Researcher: The target is a bacterial DUF3224 domain-containing protein: MTKRASGPFDVKLTPMAPESGAVEAAPGRMVLDKRFHGGLDATSQGQMLAVRTPVDGSAGYVAMERVSGTLDGRSGTFALQHSGTMTRGAPQLVITVVPDSGTGELTGLAGSMTIDIAPGGKHSYDFQYTLPDAP

The starting design is a 94-residue minibinder: DDVNFEEYPNVDEEDLKKVPGLKEIVIELVREGRKKYPDYDLIEIEMTKDGNVVITFKDKWGNEAVILYVPKRKEYYEIEDDVKGPFMAVYRKR

Modelled complex:
């Protein structure tokens, strides 16, 4: 029932200008662009907000991105939402499919993703998902 | 001129010239960045689709220092990322 897709991905983060009048403590804003390979063969575009604290290694981010391409041969789009923290160096990330965001052959898609960043900056993903069996 | 724009495929010197003063500002920001980050290398100059310029310096351990210039506001921001990954730290307007 639960299916799994995995592979490497490329990511580029591009800073956005702060809101006009933003103070120094305002969240950082970034555009993200990804290229997924493997079971998920797709690109994505999105944005993130991030806050760092004065404590070394402590920060948080949220992100939204829309993915377009194929998932194990099925074509469509879907959205992912991120909630991530770093607590004095220890990361904890939750990445899930936005409910009812799937289109085309991905209608009804649900799932969660984990990512790994190896030494040297190599990114990989593990996407565990379900699709409805019935029309 | 301290910058060889041919080394940076994500910026075209001709596009910089289309905005009055932009090329000169970018060269100055690179110069200032090199002074502030003497152990870092300039690895990227990018003109974004929004018309901004992103200048990225990186040290041998992968730490990045980023300058964002916003021509429409004539403002620049320093963005320090001392945590690898998606966590951004601090904007400082100059």
């Amino acid at each position: 029932m639960t299916k799994r897709a995995s592979g490497p991905f490329d990511v580029k983060l591009t800073p956005m200008a702060p809101e006009s009048g933003a103070v120094e403590a305002a969240p950082g804003r970034m555009v993200l662009d990804k290229r997924f390979h493997g079971g998920l063969d797709a690109t994505s575009q999105g944005q993130m907000l991030a806050v760092r604290t004065p404590v070394d290694g402590s920060a948080g981010y949220v992100a939204m991105e829309r993915v377009s391409g194929t998932l194990d041969g099925r074509s469509g789009t879907f959205a992912l939402q991120h909630s991530g923290t770093m607590t004095r160096g220890a990361p904890q990330l939750v990445i899930t499919v936005v409910p009812d965001s799937g289109t085309g052959e991905l209608t009804g898609l649900a799932g969660s993703m984990t990512i790994d960043i190896a030494p040297g900056g190599k990114h990989s993903y593990d996407f565990q998902y379900t699709l409805p069996d019935a029309p | 001129d301290d910058v060889n724009f041919e080394e940076y495929p994500n910026v075209d010197e001709e596009d910089l010239k289309k905005v009055p003063g932009l090329k000169e500002i970018v060269i100055e920001l690179v110069r200032e960045g090199r002074k502030k980050y003497p152990d870092y290398d300039l690895i990227e100059i990018e003109m974004t689709k929004d018309g901004n310029v992103v200048i990225t310096f990186k040290d041998k351990w992968g730490n990045e220092a980023v300058i964002l210039y916003v021509p429409k506001r004539k403002e620049y921001y320093e963005i320090e990322d001392d945590v690898k990954g998606p966590f951004m730290a601090v904007y400082r307007k100059r």

Where do they meet?

Modeller: The binder's strands cover the target stretch from K12 to P18. Binder V54, L68 and I79 gather around target P15, and binder E46 forms a salt bridge with target K12. A binder loop carrying P86 and F87 reaches the area around target Y61. All structures and outcomes here are computed, not measured in an assay.

Researcher: What is the net effect of V70W, in the binder's third strand?

Modeller: A predicted net loss in binding. Valine only grazes target A17, and with tryptophan the binder cannot be placed reliably, so crowding is just a guess. The starting design remains the template, the best so far on which each variant is built.

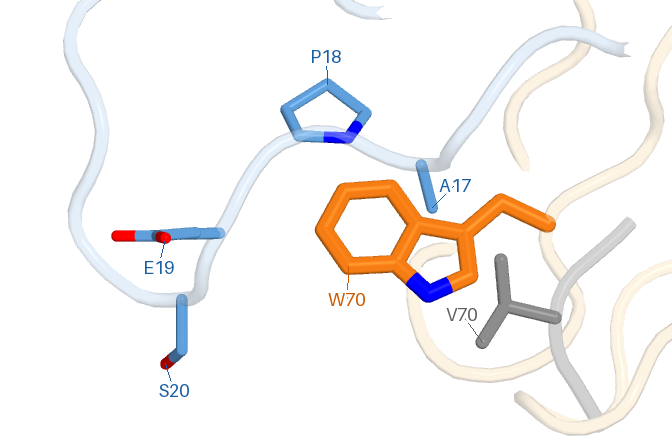
V70W is shown with the old side chain gray, the new one orange, and target A17, P18, E19 and S20 blue. Throughout, dashed lines are the polar contacts of just the one model drawn; the discussion ignores those that don't recur across predictions.

Researcher: Could V66F, on the same strand, boost binding?

Modeller: Yes, predicted binding rises greatly. Valine hardly reaches target P15, whereas phenylalanine rests against target L13, P15 and M30, probably filling a hydrophobic space. Binder V83 and F87 lose some packing, but V66F joins the template.

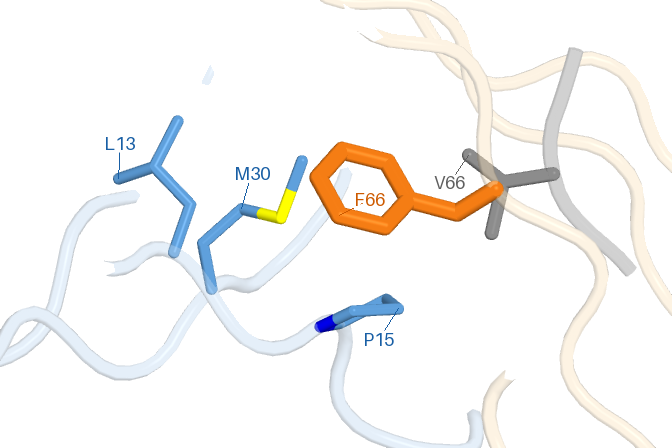
V66F is shown with target L13, P15 and M30.

Researcher: Can I order the loop substitution K60Q without worrying about losing binding?

Modeller: Yes, binding is expected to hold steady. Lysine and glutamine both just brush target G120, so the positive charge seems to add little. The template keeps K60.

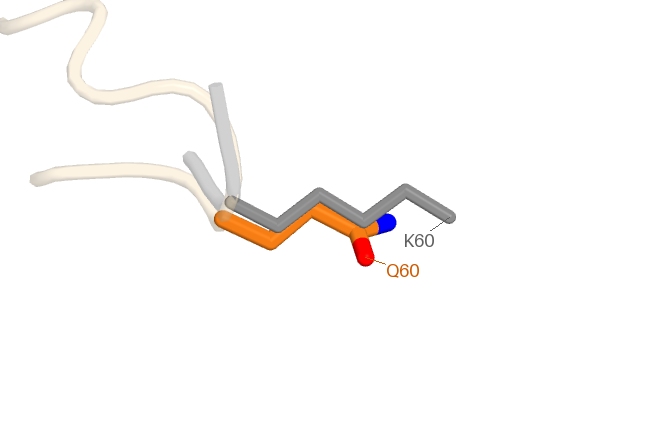
K60Q is shown with no target residue near enough to draw.

Researcher: Does K60S gain or lose affinity?

Modeller: Neither; predicted affinity is about the same. Serine also skims target G120, suggesting that length matters little here. Binder V90 picks up packing against target R52 without evident benefit, and the template stands.

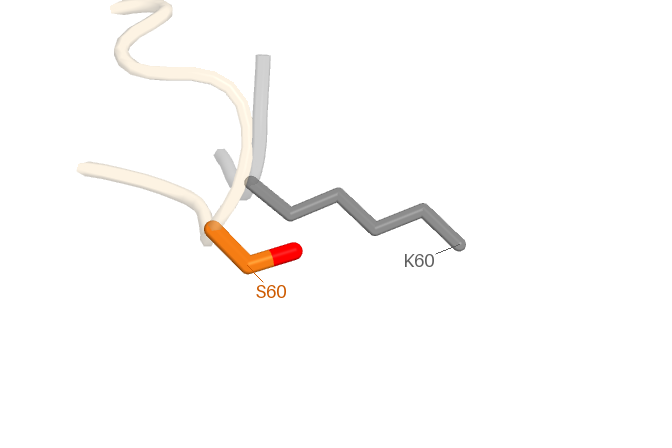
K60S is shown with no target residue within drawing range.

Researcher: How do L68W, in the third strand, and F87Q, in a loop, affect affinity?

Modeller: Computed affinity falls sharply, so neither is kept. Binder L68 lies against target P15, M16 and A17, while binder F87 only grazes target R52. The variant has no dependable placement. Tryptophan may overfill the leucine's space, but the two effects cannot be separated.

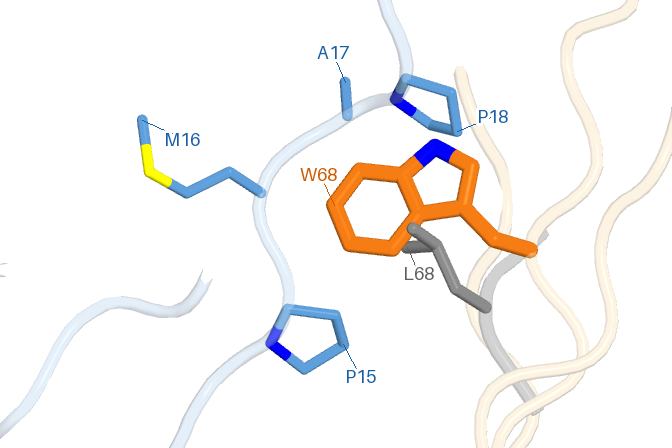
L68W is shown with target P15, M16, A17 and P18.

Researcher: How would you characterise the loop substitution W61S?

Modeller: Neutral in the prediction, and not adopted. Tryptophan's backbone hydrogen-bonds to that of target G121, while serine only brushes target G120 and G121. Both the ring and that bond appear dispensable.

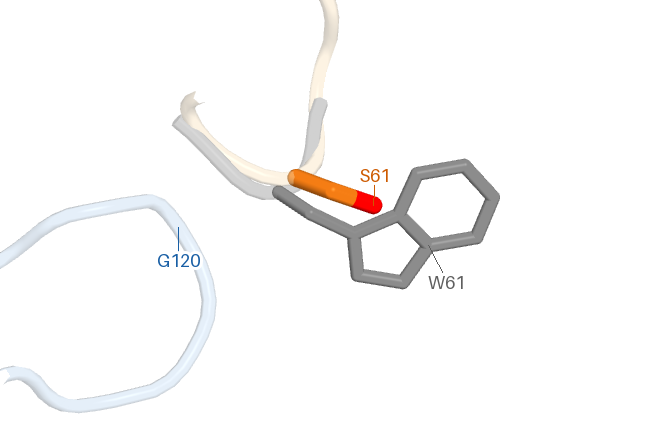
W61S is shown with target G120.

Researcher: What is the net effect of W61Q?

Modeller: No net effect is predicted. Glutamine likewise trades the backbone bond for light contact with target G120 and G121, consistent with a tolerant position. The template keeps W61.

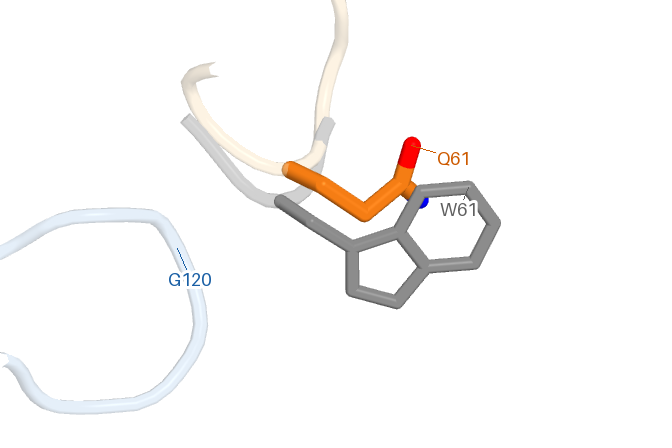
W61Q is shown with target G120.

Researcher: Could N10D, in a loop, together with F66S boost binding?

Modeller: No, predicted binding drops steeply, and both are set aside. Aspartate loses asparagine's faint contact with target K12, and serine loses the ring's packing against target L13, P15 and M30. The binder shifts, its E44 forming a salt bridge with target K12 and its V90 meeting target R52. Given V66F, losing the ring is the likelier cause, though N10D may contribute.

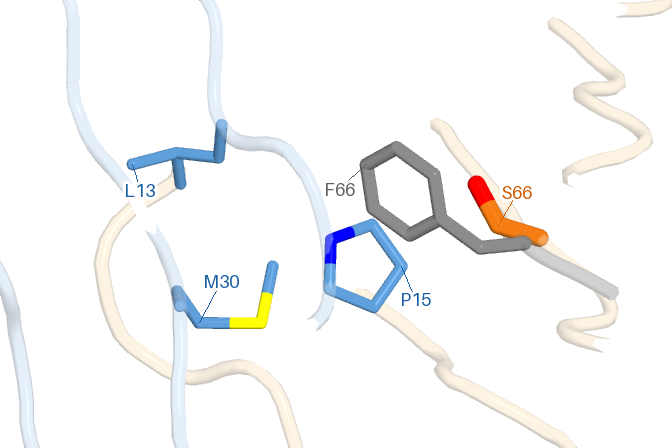
F66S is shown with target L13, P15 and M30.

Researcher: Can I order D81Y, in the fourth strand, without losing binding?

Modeller: Yes, binding is expected to improve, and D81Y enters the template. Both residues sit against target L13, so the contacts alone do not explain the gain. Removing a negative charge beside that hydrophobic side chain may help.

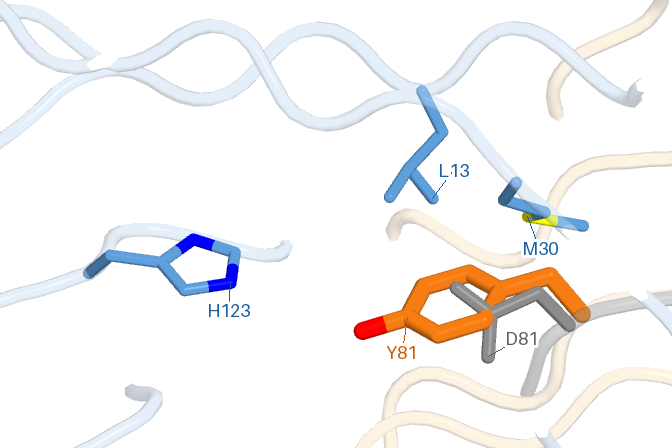
D81Y is shown with target L13, M30 and H123.

Researcher: Does the variant with loop substitutions R73K and F87P gain or lose affinity?

Modeller: It loses predicted affinity and is dropped. Arginine hydrogen-bonds to the backbone of target P18 and leans on target S20; lysine scarcely reaches either. Proline meets target M30 and M48, where phenylalanine has no stable contact, and binder P86 and M88 gain packing too. Losing arginine's bond may outweigh all that, or proline may strain the loop.

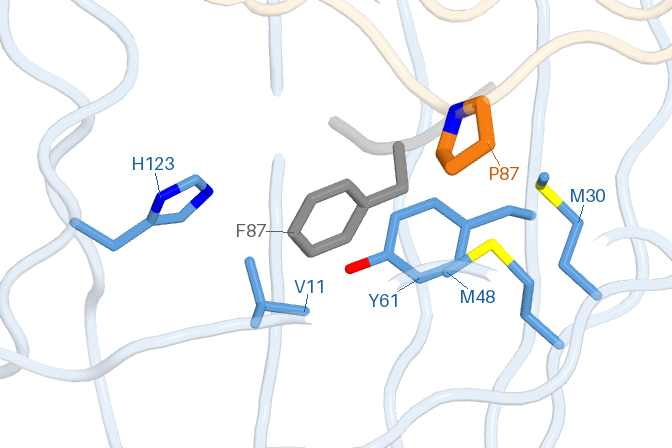
F87P is shown with target V11, M30, M48, Y61 and H123.

Researcher: How does E64Q, in the third strand, affect affinity?

Modeller: There is no discernible effect on computed affinity. Both side chains only skim target L13, so the charge seems unimportant. The template keeps E64.

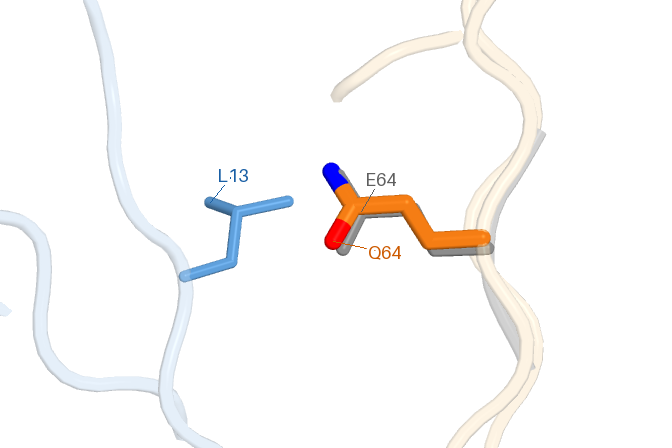
E64Q is shown with target L13.

Researcher: How would you characterise E64I with the loop substitution P86Q?

Modeller: Unfavourable: modelled binding suffers, so the template stands. Isoleucine loses the light contact with target L13. Proline nestles against target Y61, T85 and M86, of which glutamine retains only M86. That lost packing is a plausible cause, although neither substitution is seen alone.

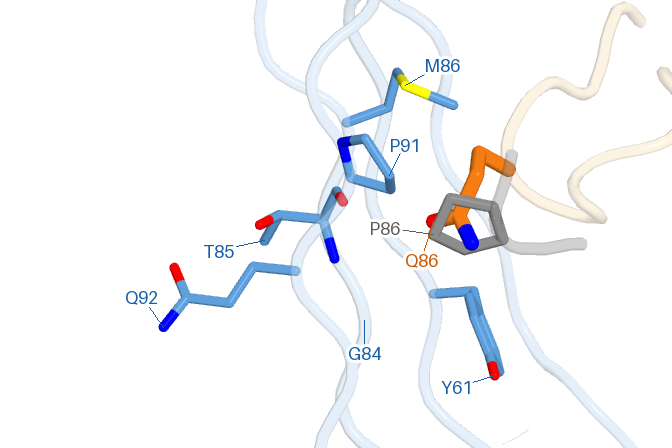
P86Q is shown with target residues including Y61, T85 and M86.

Researcher: What is the net effect of T48L and I79Y, in the first and fourth strands?

Modeller: A predicted net gain, and both join the template. Leucine packs against target T14, where threonine has no lasting contact. Tyrosine keeps isoleucine's contact with target P15, adds target M30 and hydrogen-bonds to the backbone of target M16. Either or both could account for the gain.

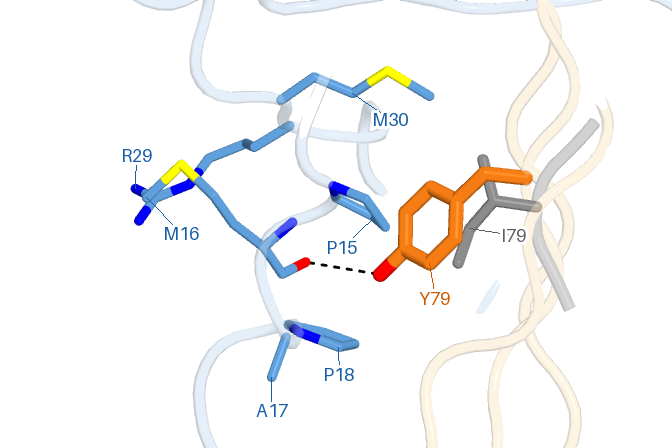
I79Y is shown with target residues including P15, M16 and M30.

Researcher: Could V54L, in the second strand, and V83A, in a loop, boost binding?

Modeller: No, they reduce predicted binding and are not kept. Leucine adds target T14 to valine's contact with target P15, but binder L68 loses its own hold on that proline. Alanine gives up most of the contact with target I117. Crowding at the first position or a gap at the second could be responsible.

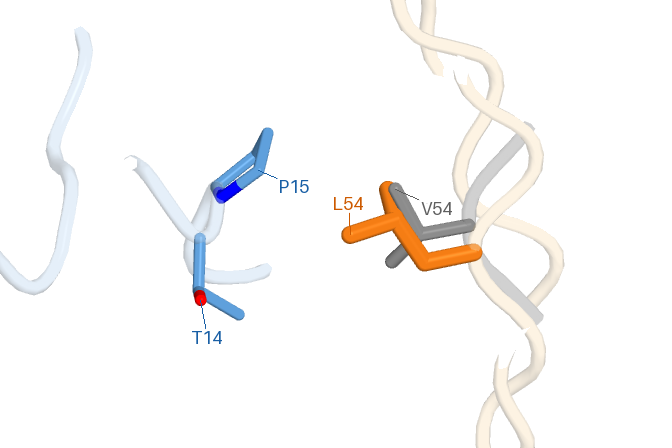
V54L is shown with target T14 and P15.

Researcher: Can I order Y79Q without losing binding?

Modeller: No, binding is expected to drop, so Y79 stays. Glutamine still touches target P15 and M30, but hydrogen-bonds to the backbone of target R29 instead of M16. A broad ring probably covers these nonpolar residues better than a flexible amide.

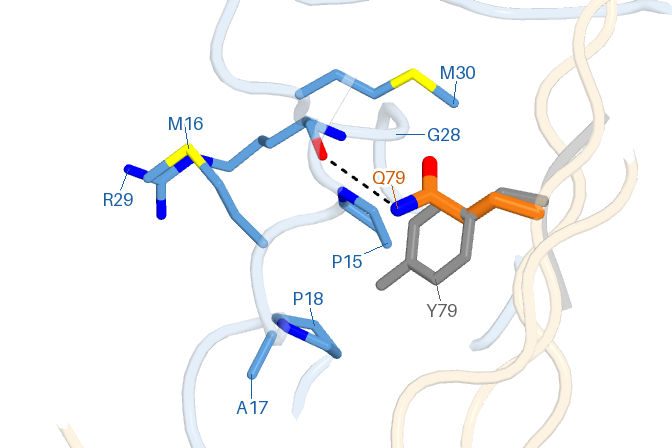
Y79Q is shown with target residues including P15, M16, R29 and M30.

Researcher: Does P86F gain or lose affinity?

Modeller: Neither; predicted affinity is conserved. Proline rests on target Y61, while phenylalanine reaches target I115 and I117 instead, perhaps an even exchange of hydrophobic contacts. The template keeps P86.

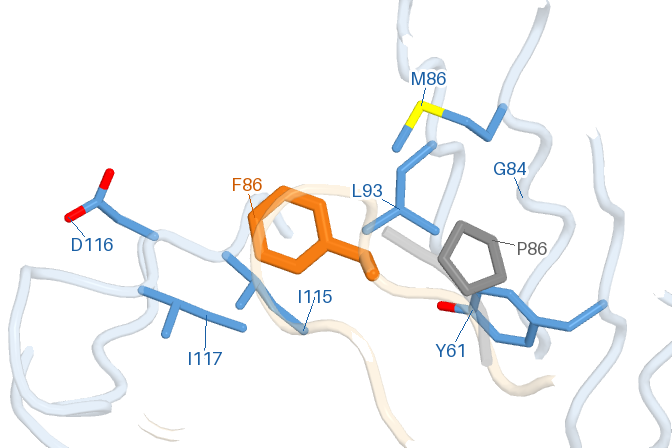
P86F is shown with target residues including Y61, I115 and I117.

Researcher: How do Y81N and P86Y together affect affinity?

Modeller: Computed affinity stays level, and neither is adopted. Asparagine keeps the packing against target L13 but loses tyrosine's hydrogen bond to target H123. Binder Y86 meets target Y61 as proline does, while binder F87 loses that contact. Unless the substitutions offset each other, this suggests that D81Y helps more by removing a charge than by adding a ring.

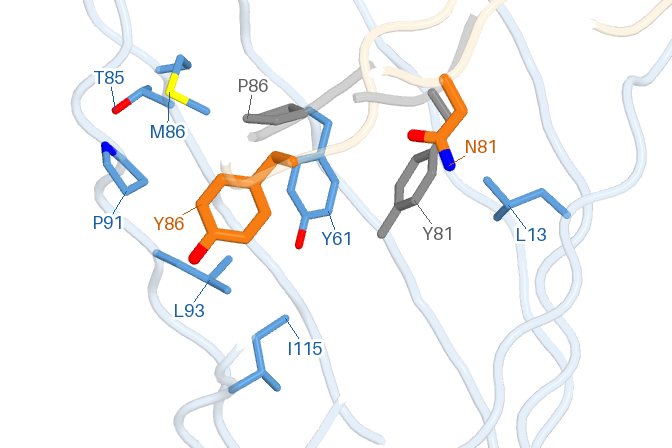
P86Y and Y81N are shown with target residues including L13, Y61 and M86.

Researcher: How would you characterise the loop substitutions W61D and D82N?

Modeller: Neutral: modelled binding is essentially unaltered, and the template stands. Binder D61 preserves the bond to target G121, which involves only backbone atoms. Neither residue at binder position 82 contacts the target consistently.

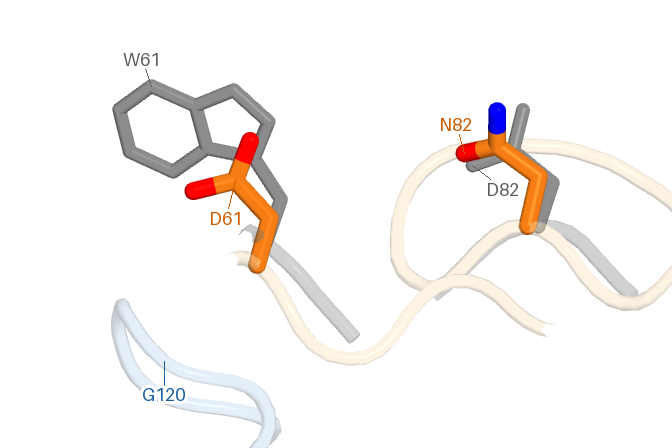
W61D and D82N are shown with target G120.

Researcher: Which design ranks best overall?

Modeller: The one carrying T48L, V66F, I79Y and D81Y, with a confidently modelled interface and far better predicted binding than the start: DDVNFEEYPNVDEEDLKKVPGLKEIVIELVREGRKKYPDYDLIEIEMLKDGNVVITFKDKWGNEAFILYVPKRKEYYEYEYDVKGPFMAVYRKR

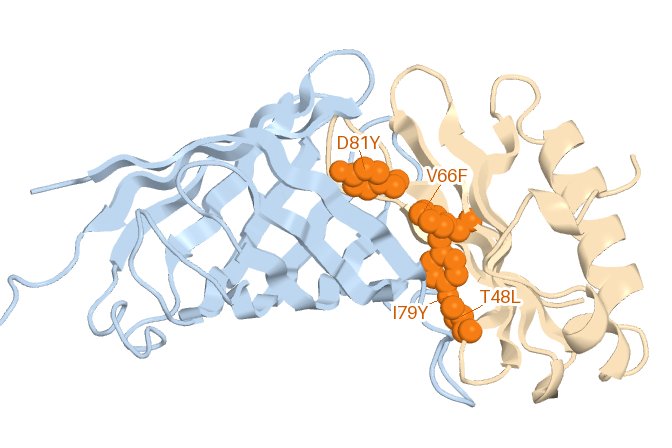
The whole final complex is shown with the target pale blue, the binder pale orange and the side chains that differ from the start as orange spheres.

Researcher: What does this target want from a binder?

Modeller: The predictions favour hydrophobic cover over target L13, P15 and M30. On the binder, that means phenylalanine at 66 above all, tyrosine at 79 for packing and a backbone hydrogen bond, and probably an uncharged residue at 81. Aliphatic L48, V54, L68 and V83, the hydrogen-bonding R73 and the E46 salt bridge support this core, although none is varied alone. Position 86 accepts proline or an aromatic ring, while 60, 61, 64 and 82 tolerate the polar replacements tried.

The predictions disfavour tryptophan at binder position 70, small side chains at 66 and glutamine at 79. Paired substitutions also argue, less firmly, against enlarging 54 or 68, shrinking 83, putting glutamine at 86, or combining lysine at 73 with proline at 87.